# Mutational analysis of a nanobody designed against a deazaflavin-dependent oxidoreductase

The target is a nitroreductase family deazaflavin-dependent oxidoreductase from a Myxococcales bacterium, possibly represented here by a single domain.

Target sequence: MALYFKPRGELLGRISRIHTWLYRKTRGRVGHGLIGLKILLLGSVGRKSGQLRVAPLPYFRVADYLVVIASNAAQAKHPAWYHNIRANPLVDVQLKGERFSARTRVLEGEERERAWRVVTTKEPRYAHYQELVERKIPVVALERVAT

The site consists mostly of β-strands, together with a loop and the edge of a helix. The binder is a 126-residue nanobody (VHH), numbered sequentially rather than by an antibody convention.

Starting binder sequence: QVQLQESGGGLVQAGGSLRLSCAASGGTSDINRMAWFRQAPGKAREFAAGIAVLSGSTDYEDSVKGRFTISRDNAKNTMYLQMNSLKPEDTAVYYCAARSWFKEGNIYSEEGYNYWGKGTQVTVSS

Backbone model:
Amino acid sequence: MALYFKPRGELLGRISRIHTWLYRKTRGRVGHGLIGLKILLLGSVGRKSGQLRVAPLPYFRVADYLVVIASNAAQAKHPAWYHNIRANPLVDVQLKGERFSARTRVLEGEERERAWRVVTTKEPRYAHYQELVERKIPVVALERVAT
Amino acid sequence: QVQLQESGGGLVQAGGSLRLSCAASGGTSDINRMAWFRQAPGKAREFAAGIAVLSGSTDYEDSVKGRFTISRDNAKNTMYLQMNSLKPEDTAVYYCAARSWFKEGNIYSEEGYNYWGKGTQVTVSS
């Protein structure tokens, strides 16, 4: 039960920046694993603001793509990166030492529900996160873009 | 430390073309985006064009859209700015800039970039 606490948004932001710095400095040797979750870094740009954000995110493999979950640590609002990818689906990804571009696609309908079942089967805490928020937690596919 | 070196500036007649280059060295795997800024006489340094290193996504300031093309050769760690249909108002010192993966900030302003070249002069005569 202690694993399901809901941290304040400002504290979440500071933890995220420290995690990102450690992940980058160590090429994922520190920060890839977090409380039983595997982590990647996702870089997205705000369409109007020009603000680039890099977020450490849990990821899961579903079929031929990776998914990331816009749970925002069970905060009521969607995370900033989610709003960014709705306006511009092209993101930068670092997975351990590998960096690549990906196109994001917000899963809908039965595809979303199948992915959600995979995610919550592997990590039941996400079903609990959904209980904590009224918004439907988005599931976002990352599809590598050929360079 | 990332180092940036511009080249290709010079004098050109209005309507002409120039191609600027910016070679990056040292720690280049940390670079997330590169950009060209320019500073006209008596004016602030302003964003002209930018490119994301991995995706190749580009952005342009309105006054240069359609005339300037930014590109990057990943193998050479070199960014280019092809400047066509040059006008006297394009006269400026052009600076290469880069930002690290770790740096947050506005990609259209100086504060979003932590590595800078010394600049190269472009002069467009009428």

All structures are computer models, and each effect on binding is predicted from the modelled interface rather than measured.

Initially, binder Asn32 in CDR1 hydrogen-bonds to target Asp92. In CDR2, Leu54 rests on target Arg99 and Phe100, and Ser55 on target Leu90. In CDR3, Trp101 lies against target Asp92 and Arg99, Phe102 meets target Arg24, and Asn106, Ile107 and Tyr108 engage the target around Val45, Ser49 and Gly50. All mutations are in the binder.

## Round 1: p.Phe102Tyr and p.Gly105Asn

Consider p.Phe102Tyr with p.Gly105Asn, both in CDR3. Relative to the starting design, predicted affinity is lowered. Originally, Phe102 contacts target Arg24 and Gly105 grazes target Gly50, Gln51 and Leu52. The variant cannot be placed reliably, and this round does not separate the two effects. Neither mutation is kept.

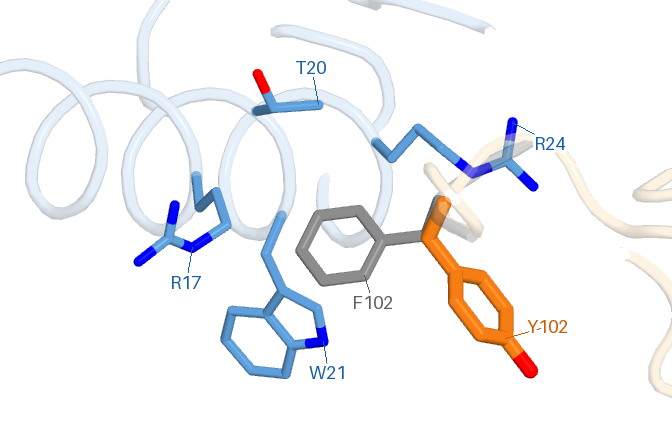
Close-up of p.Phe102Tyr, with the old side chain in gray, the new one in orange, and target Arg17, Thr20, Trp21 and Arg24 in blue. These views use one predicted model apiece and draw its polar contacts as dashes; the text counts only contacts that most of the models share.

## Round 2: p.Glu104Leu

The p.Glu104Leu variant is predicted to bind the target worse than the starting design and is discarded. Glu104 in CDR3 only brushes target Leu52 and Val54, yet with leucine no dependable pose emerges. Such light contacts do not explain the loss.

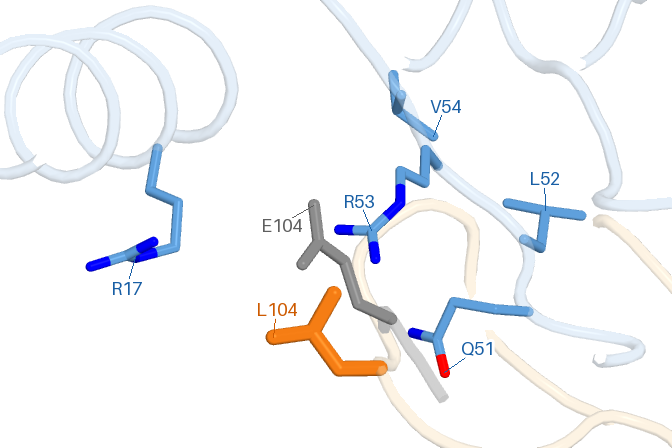
The p.Glu104Leu variant laid onto the earlier design's pose, with target Arg17, Gln51, Leu52, Arg53 and Val54.

## Round 3: p.Leu54Ile

After p.Leu54Ile, the binder is expected to match the starting design in affinity. This CDR2 side chain trades target Arg99 and Phe100 for target Ser101 and Thr147, apparently an even exchange. Leucine stays.

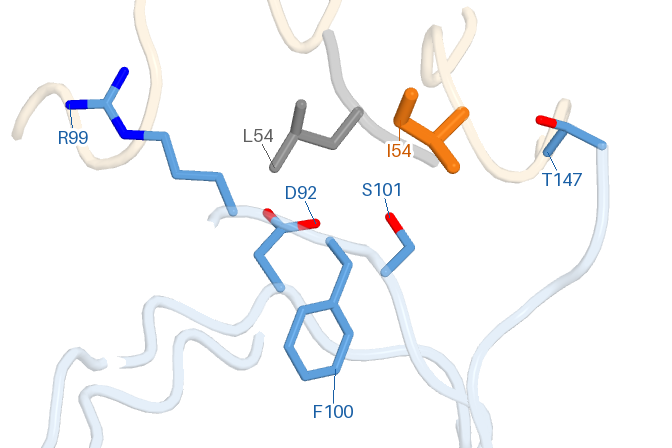
The p.Leu54Ile mutation beside target Asp92, Arg99, Phe100, Ser101 and Thr147.

## Round 4: p.Glu104Ser

Predicted binding after p.Glu104Ser deteriorates relative to the starting design, which is retained. The light contact with target Leu52 and Val54 gives way to an uncertain pose. Since both a hydrophobic and a small polar replacement fare worse, glutamate's charge or reach may matter, perhaps because target Arg53 is nearby.

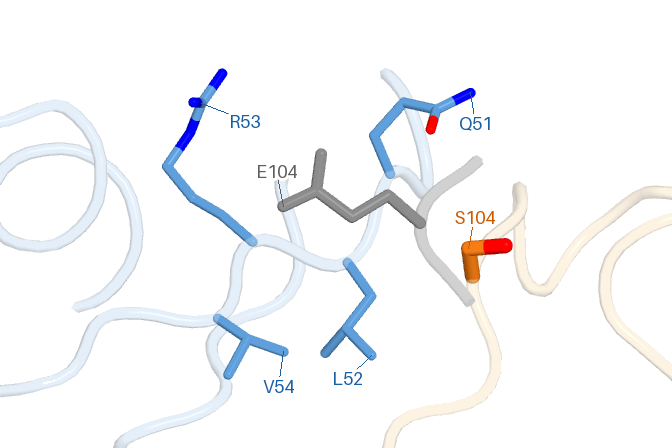
The p.Glu104Ser mutation with target Gln51, Leu52, Arg53 and Val54.

## Round 5: p.Ile107Ser

Consider p.Ile107Ser in CDR3. Computed affinity falls below that of the starting design, and the mutation is dropped. Ile107 sits against target Val45 and Gly50 and pairs its backbone with the latter, whereas the serine variant has no reliable placement. Serine could make the same backbone hydrogen bond, so lost hydrophobic bulk is the likelier cause.

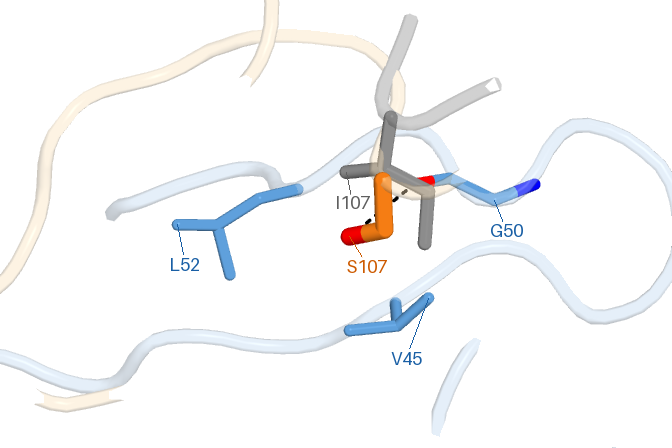
The p.Ile107Ser mutation near target Val45, Gly50 and Leu52.

## Round 6: p.Phe102Tyr

The p.Phe102Tyr variant is predicted to bind worse than the starting design, which remains the best design so far. Phenylalanine leans on target Arg24, but tyrosine leaves the pose unresolved. The added hydroxyl is thus unfavorable even without p.Gly105Asn, possibly because it is hard to fit or bury.

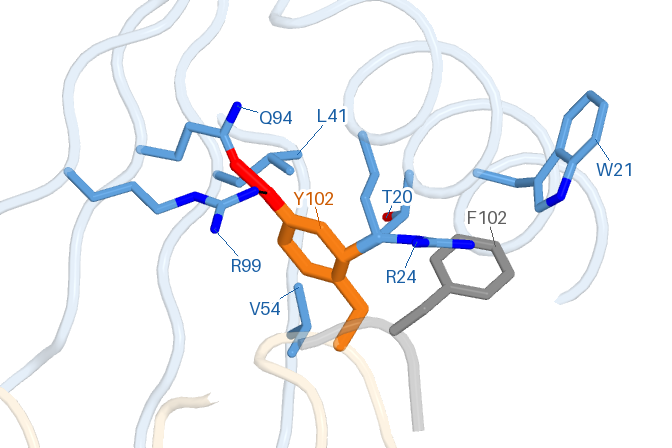
The p.Phe102Tyr mutation among target Thr20, Trp21, Arg24, Leu41, Val54, Gln94 and Arg99.

## Round 7: p.Leu54Tyr

After p.Leu54Tyr, the binder shows a large predicted gain in affinity over the starting design. Where leucine lies on target Arg99 and Phe100, tyrosine reaches target Thr147, and binder Tyr108 gains contact with target Ser49. Changes in both CDR2 and CDR3 suggest that the binder settles differently as a whole, since the local swap alone hardly explains the gain. This variant becomes the best design so far.

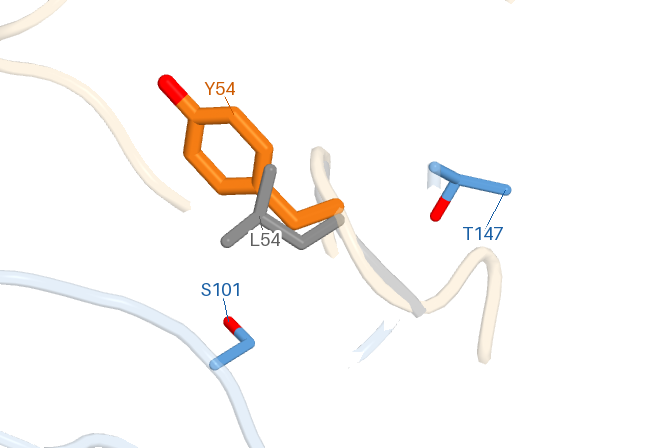
The p.Leu54Tyr mutation, with the old binder laid onto the new pose, beside target Ser101 and Thr147.

## Round 8: p.Phe102Leu

Modelled binding after p.Phe102Leu remains comparable to that of the best design so far. By now, Phe102 contacts target Arg24, Leu41, Leu52, Val54, Asp92, Val93 and Gln94, and its backbone hydrogen-bonds to that arginine. Leucine keeps only target Leu41, Val54 and Asp92.

Elsewhere, binder Ser55 leaves target Leu90 and Tyr108 leaves target Ser49. In apparent compensation, Trp101 meets target Gln94, while Glu104 lies against target Arg53 and hydrogen-bonds to the backbone of target Val54. The variant is not adopted.

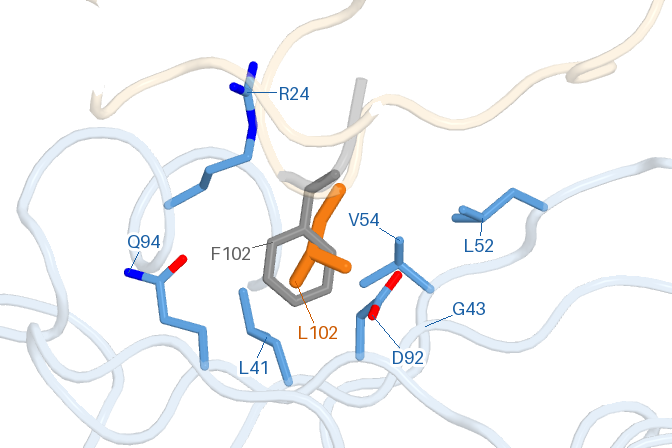
The p.Phe102Leu mutation among target Arg24, Leu41, Leu52, Val54, Asp92 and Gln94.

## Round 9: p.Phe102Leu and p.Lys103Arg

Consider p.Phe102Leu with p.Lys103Arg. Relative to the best design so far, predicted affinity is raised, and both are carried forward. Leu102 again contacts target Leu41, Val54 and Asp92. Lys103 skims target Leu52, and Arg103 does little more, also brushing target Arg24.

Binder Glu104 now rests on target Val54 and hydrogen-bonds to its backbone, and Gly105 pairs backbones with target Leu52, although Ser55 loses target Leu90. Because p.Phe102Leu alone is neutral, arginine appears to make the difference in this context, perhaps by helping CDR3 align with the target strand.

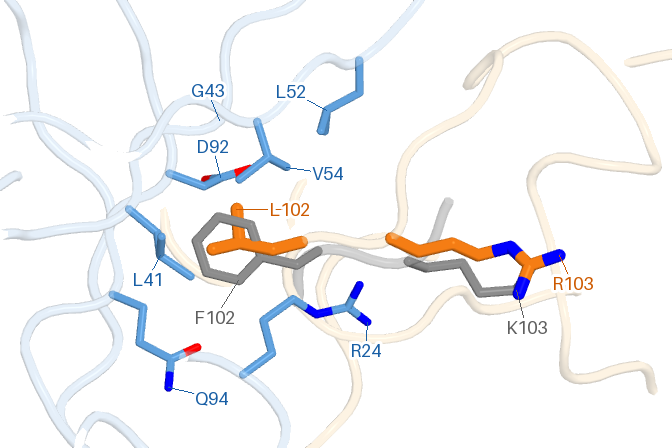
The p.Phe102Leu and p.Lys103Arg mutations with target Arg24, Leu41, Leu52, Val54, Asp92 and Gln94.

## Round 10: p.Tyr54Leu and p.Trp101Phe

The variant with p.Tyr54Leu and p.Trp101Phe is predicted to bind about as well as the best design so far. Tyr54 has only glancing contacts at this stage, whereas leucine settles on target Phe100. Phe101 preserves tryptophan's contacts with target Asp92, Val93, Gln94 and Arg99, but not Phe100. The backbone of binder Ser29 loses its hydrogen bond to target Arg99. Neither mutation is kept.

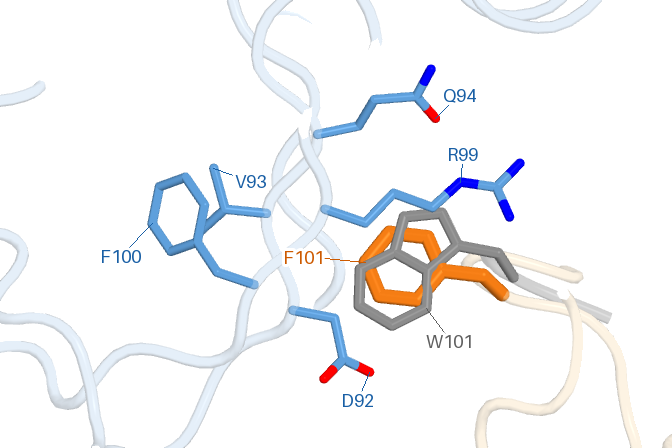
The p.Trp101Phe mutation against target Asp92, Val93, Gln94, Arg99 and Phe100.

## Round 11: p.Asp30Val and p.Ser55Gly

After p.Asp30Val in CDR1 and p.Ser55Gly in CDR2, the binder shows a large predicted loss in affinity against the best design so far, and both are rejected. Valine removes the salt bridge from Asp30 to target Arg99, and the Ser29 backbone bond to that arginine also disappears. Binder position 55 stays marginal near target Leu90, while Tyr54 regains target Thr147. The lost charge pairing is the likeliest cause, although neither mutation is tested alone.

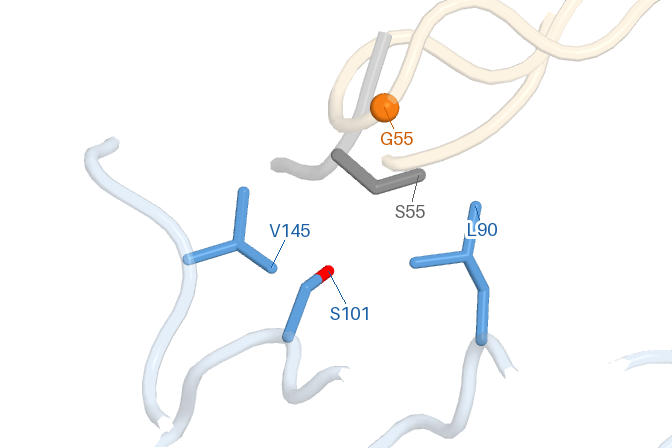
The p.Ser55Gly mutation near target Leu90, Ser101 and Val145.

## Round 12: p.Leu102Thr

Computed binding after p.Leu102Thr deteriorates sharply, so the best design so far stands. Leucine fits against target Leu41, Val54 and Asp92, while threonine yields no trustworthy pose. Together with the tyrosine result, this suggests that the largely hydrophobic patch favors a side chain without a hydroxyl, and threonine may also be too short.

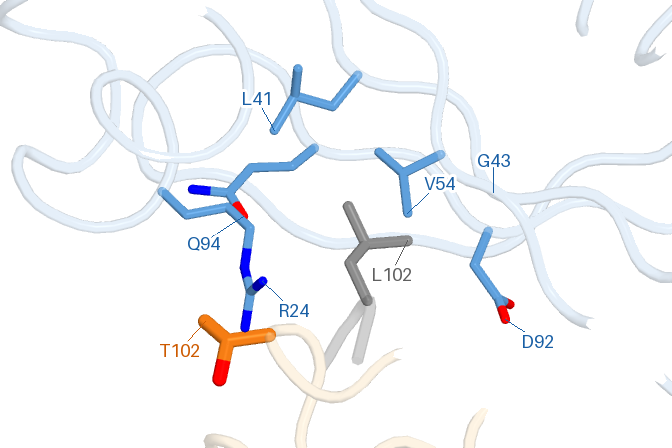
The p.Leu102Thr variant laid onto the earlier design's pose, with target Arg24, Leu41, Val54, Asp92 and Gln94.

## Round 13: p.Trp101Phe

Consider p.Trp101Phe alone. Relative to the best design so far, predicted affinity is neither raised nor lowered. Phenylalanine still covers target Asp92, Val93, Gln94 and Arg99, and its backbone gains a hydrogen bond to target Arg24. Contact with target Phe100 is lost, as is the bond from binder Ser29 to target Arg99. A smaller aromatic ring seems sufficient, but tryptophan stays.

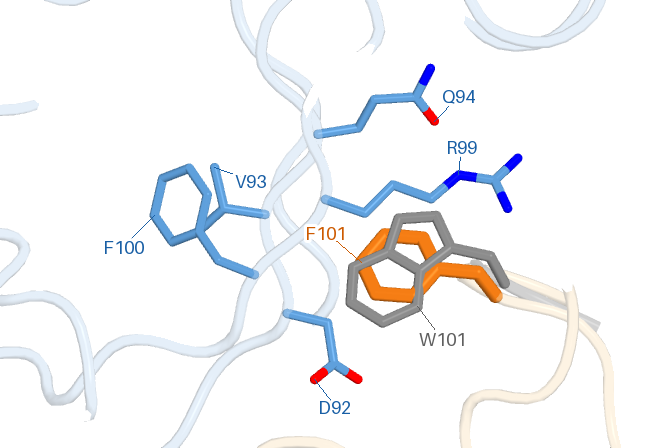
The p.Trp101Phe mutation with target Asp92, Val93, Gln94, Arg99 and Phe100.

## Round 14: p.Asn106Thr

The p.Asn106Thr variant is predicted to bind worse than the best design so far and is set aside. Threonine preserves this CDR3 residue's hydrogen bond to the backbone of target Ser49 but no longer lies against target Gly50, and neighboring Ile107 loses target Val45. Threonine's β-branch may disturb the local fit of the loop.

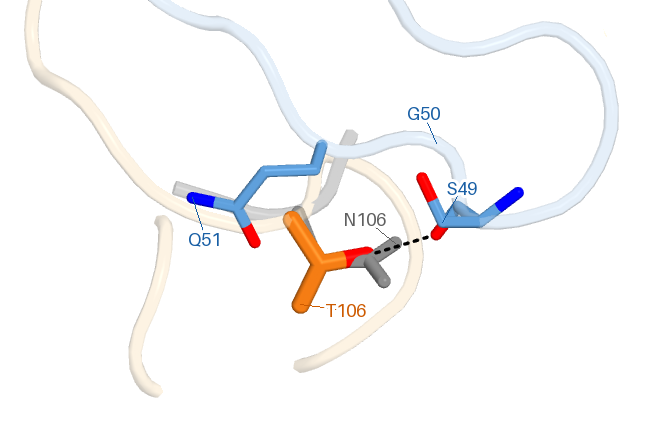
The p.Asn106Thr mutation beside target Ser49, Gly50 and Gln51.

## Round 15: p.Tyr54Leu

After p.Tyr54Leu alone, expected affinity is on a par with the best design so far, which is retained. Leucine replaces tyrosine's faint contacts with packing against target Phe100. Binder Trp101 leaves that residue and hydrogen-bonds to target Gln94, while Leu102 loses target Asp92. The advantage of tyrosine in round 7 appears to depend on the earlier CDR3 sequence.

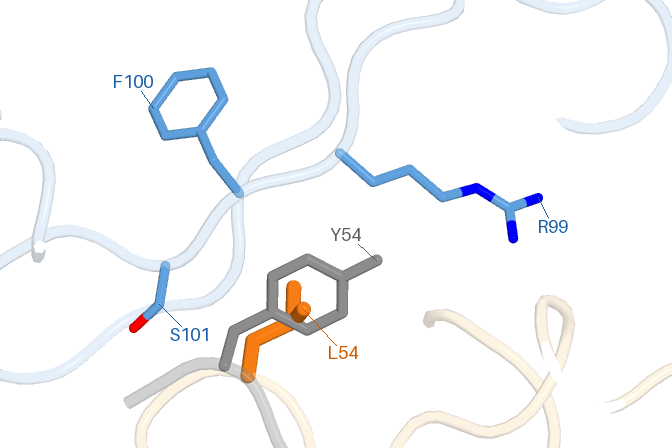
The p.Tyr54Leu mutation near target Arg99, Phe100 and Ser101.

## Round 16: p.Arg99Val

Predicted binding after p.Arg99Val improves on the best design so far, and the mutation is carried forward. The binder's own Arg99, at the start of CDR3, only grazes target Leu52, and valine makes no persistent contact. Binder Tyr54 now rests on target Arg99, and Trp101 contacts target Arg24 and hydrogen-bonds to target Gln94. Trp101 gives up target Phe100, and Leu102 gives up target Asp92. The benefit is probably indirect, arising from a reshaped loop or from less positive charge near an arginine-rich surface.

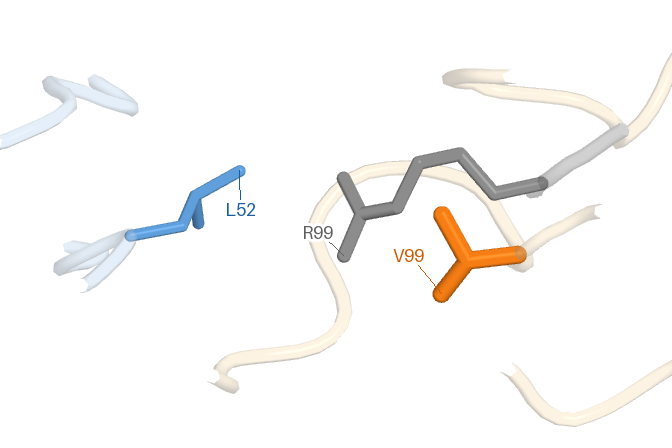
The binder's p.Arg99Val mutation with target Leu52.

## Round 17: p.Tyr54Leu

Consider p.Tyr54Leu in the design that now carries Val99. Computed affinity is essentially unchanged from the best design so far. Packing shifts from target Arg99 to the adjacent Phe100, suggesting that either side chain finds an adequate surface. Tyrosine stays.

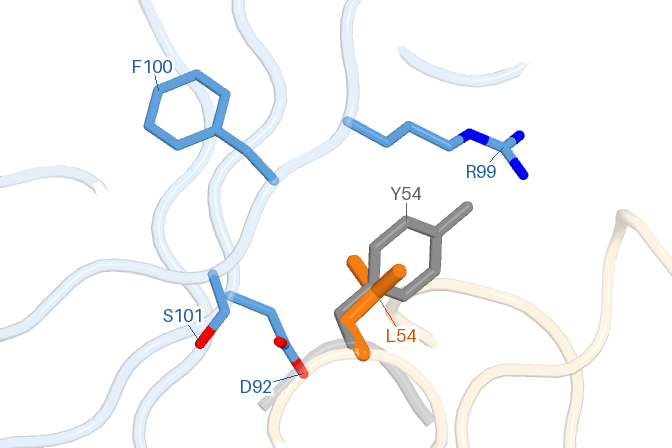
The p.Tyr54Leu mutation beside target Asp92, Arg99, Phe100 and Ser101.

## Round 18: p.Tyr108Pro

The p.Tyr108Pro variant is predicted to bind far worse than the best design so far and is discarded. Tyr108 in CDR3 hydrogen-bonds to the backbone of target Arg47 and covers target Ser49 and Gly50, whereas proline scarcely reaches the glycine. Binder Asn106 also loses target Gly50, and Trp101 loses target Arg24. Beyond removing the aromatic ring and hydroxyl, proline may distort the loop backbone.

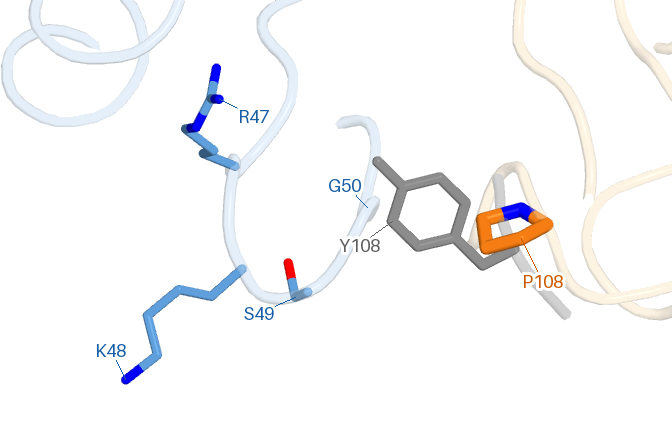
The p.Tyr108Pro mutation with target Arg47, Lys48, Ser49 and Gly50.

## The final design and what the target favors

The best design overall carries p.Leu54Tyr, p.Arg99Val, p.Phe102Leu and p.Lys103Arg. It is predicted to bind far better than the starting design, and its interface is modelled with confidence.

Final binder sequence: QVQLQESGGGLVQAGGSLRLSCAASGGTSDINRMAWFRQAPGKAREFAAGIAVYSGSTDYEDSVKGRFTISRDNAKNTMYLQMNSLKPEDTAVYYCAAVSWLREGNIYSEEGYNYWGKGTQVTVSS

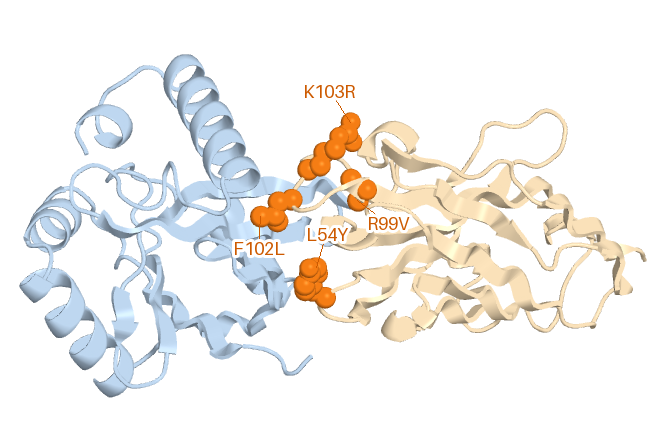
The whole final complex, with the target in pale blue, the binder in pale orange and the side chains that differ from the start as orange spheres.

The predictions favor a binder whose CDR3 carries most of the interface. Position 101 suits an aromatic ring, tryptophan or phenylalanine, over target Asp92 to Gln94 and Arg99. Position 102 suits leucine or phenylalanine against target Leu41 and Val54. Glu104 and Gly105 hydrogen-bond along target Gln51 to Val54, while polar Asn106, hydrophobic Ile107 and aromatic Tyr108 hold the target segment from Val45 to Gly50. Valine at binder position 99 and arginine at 103 appear to help indirectly.

In CDR1, the models favor keeping acidic Asp30 opposite target Arg99, while Asn32, never varied, hydrogen-bonds to target Asp92. At binder position 54, tyrosine is strongly favored with the original CDR3, but leucine does about as well in later designs.

The predictions argue against tyrosine or threonine at binder position 102, leucine or serine at 104, threonine at 106, serine at 107, proline at 108, and the combination of p.Asp30Val with p.Ser55Gly.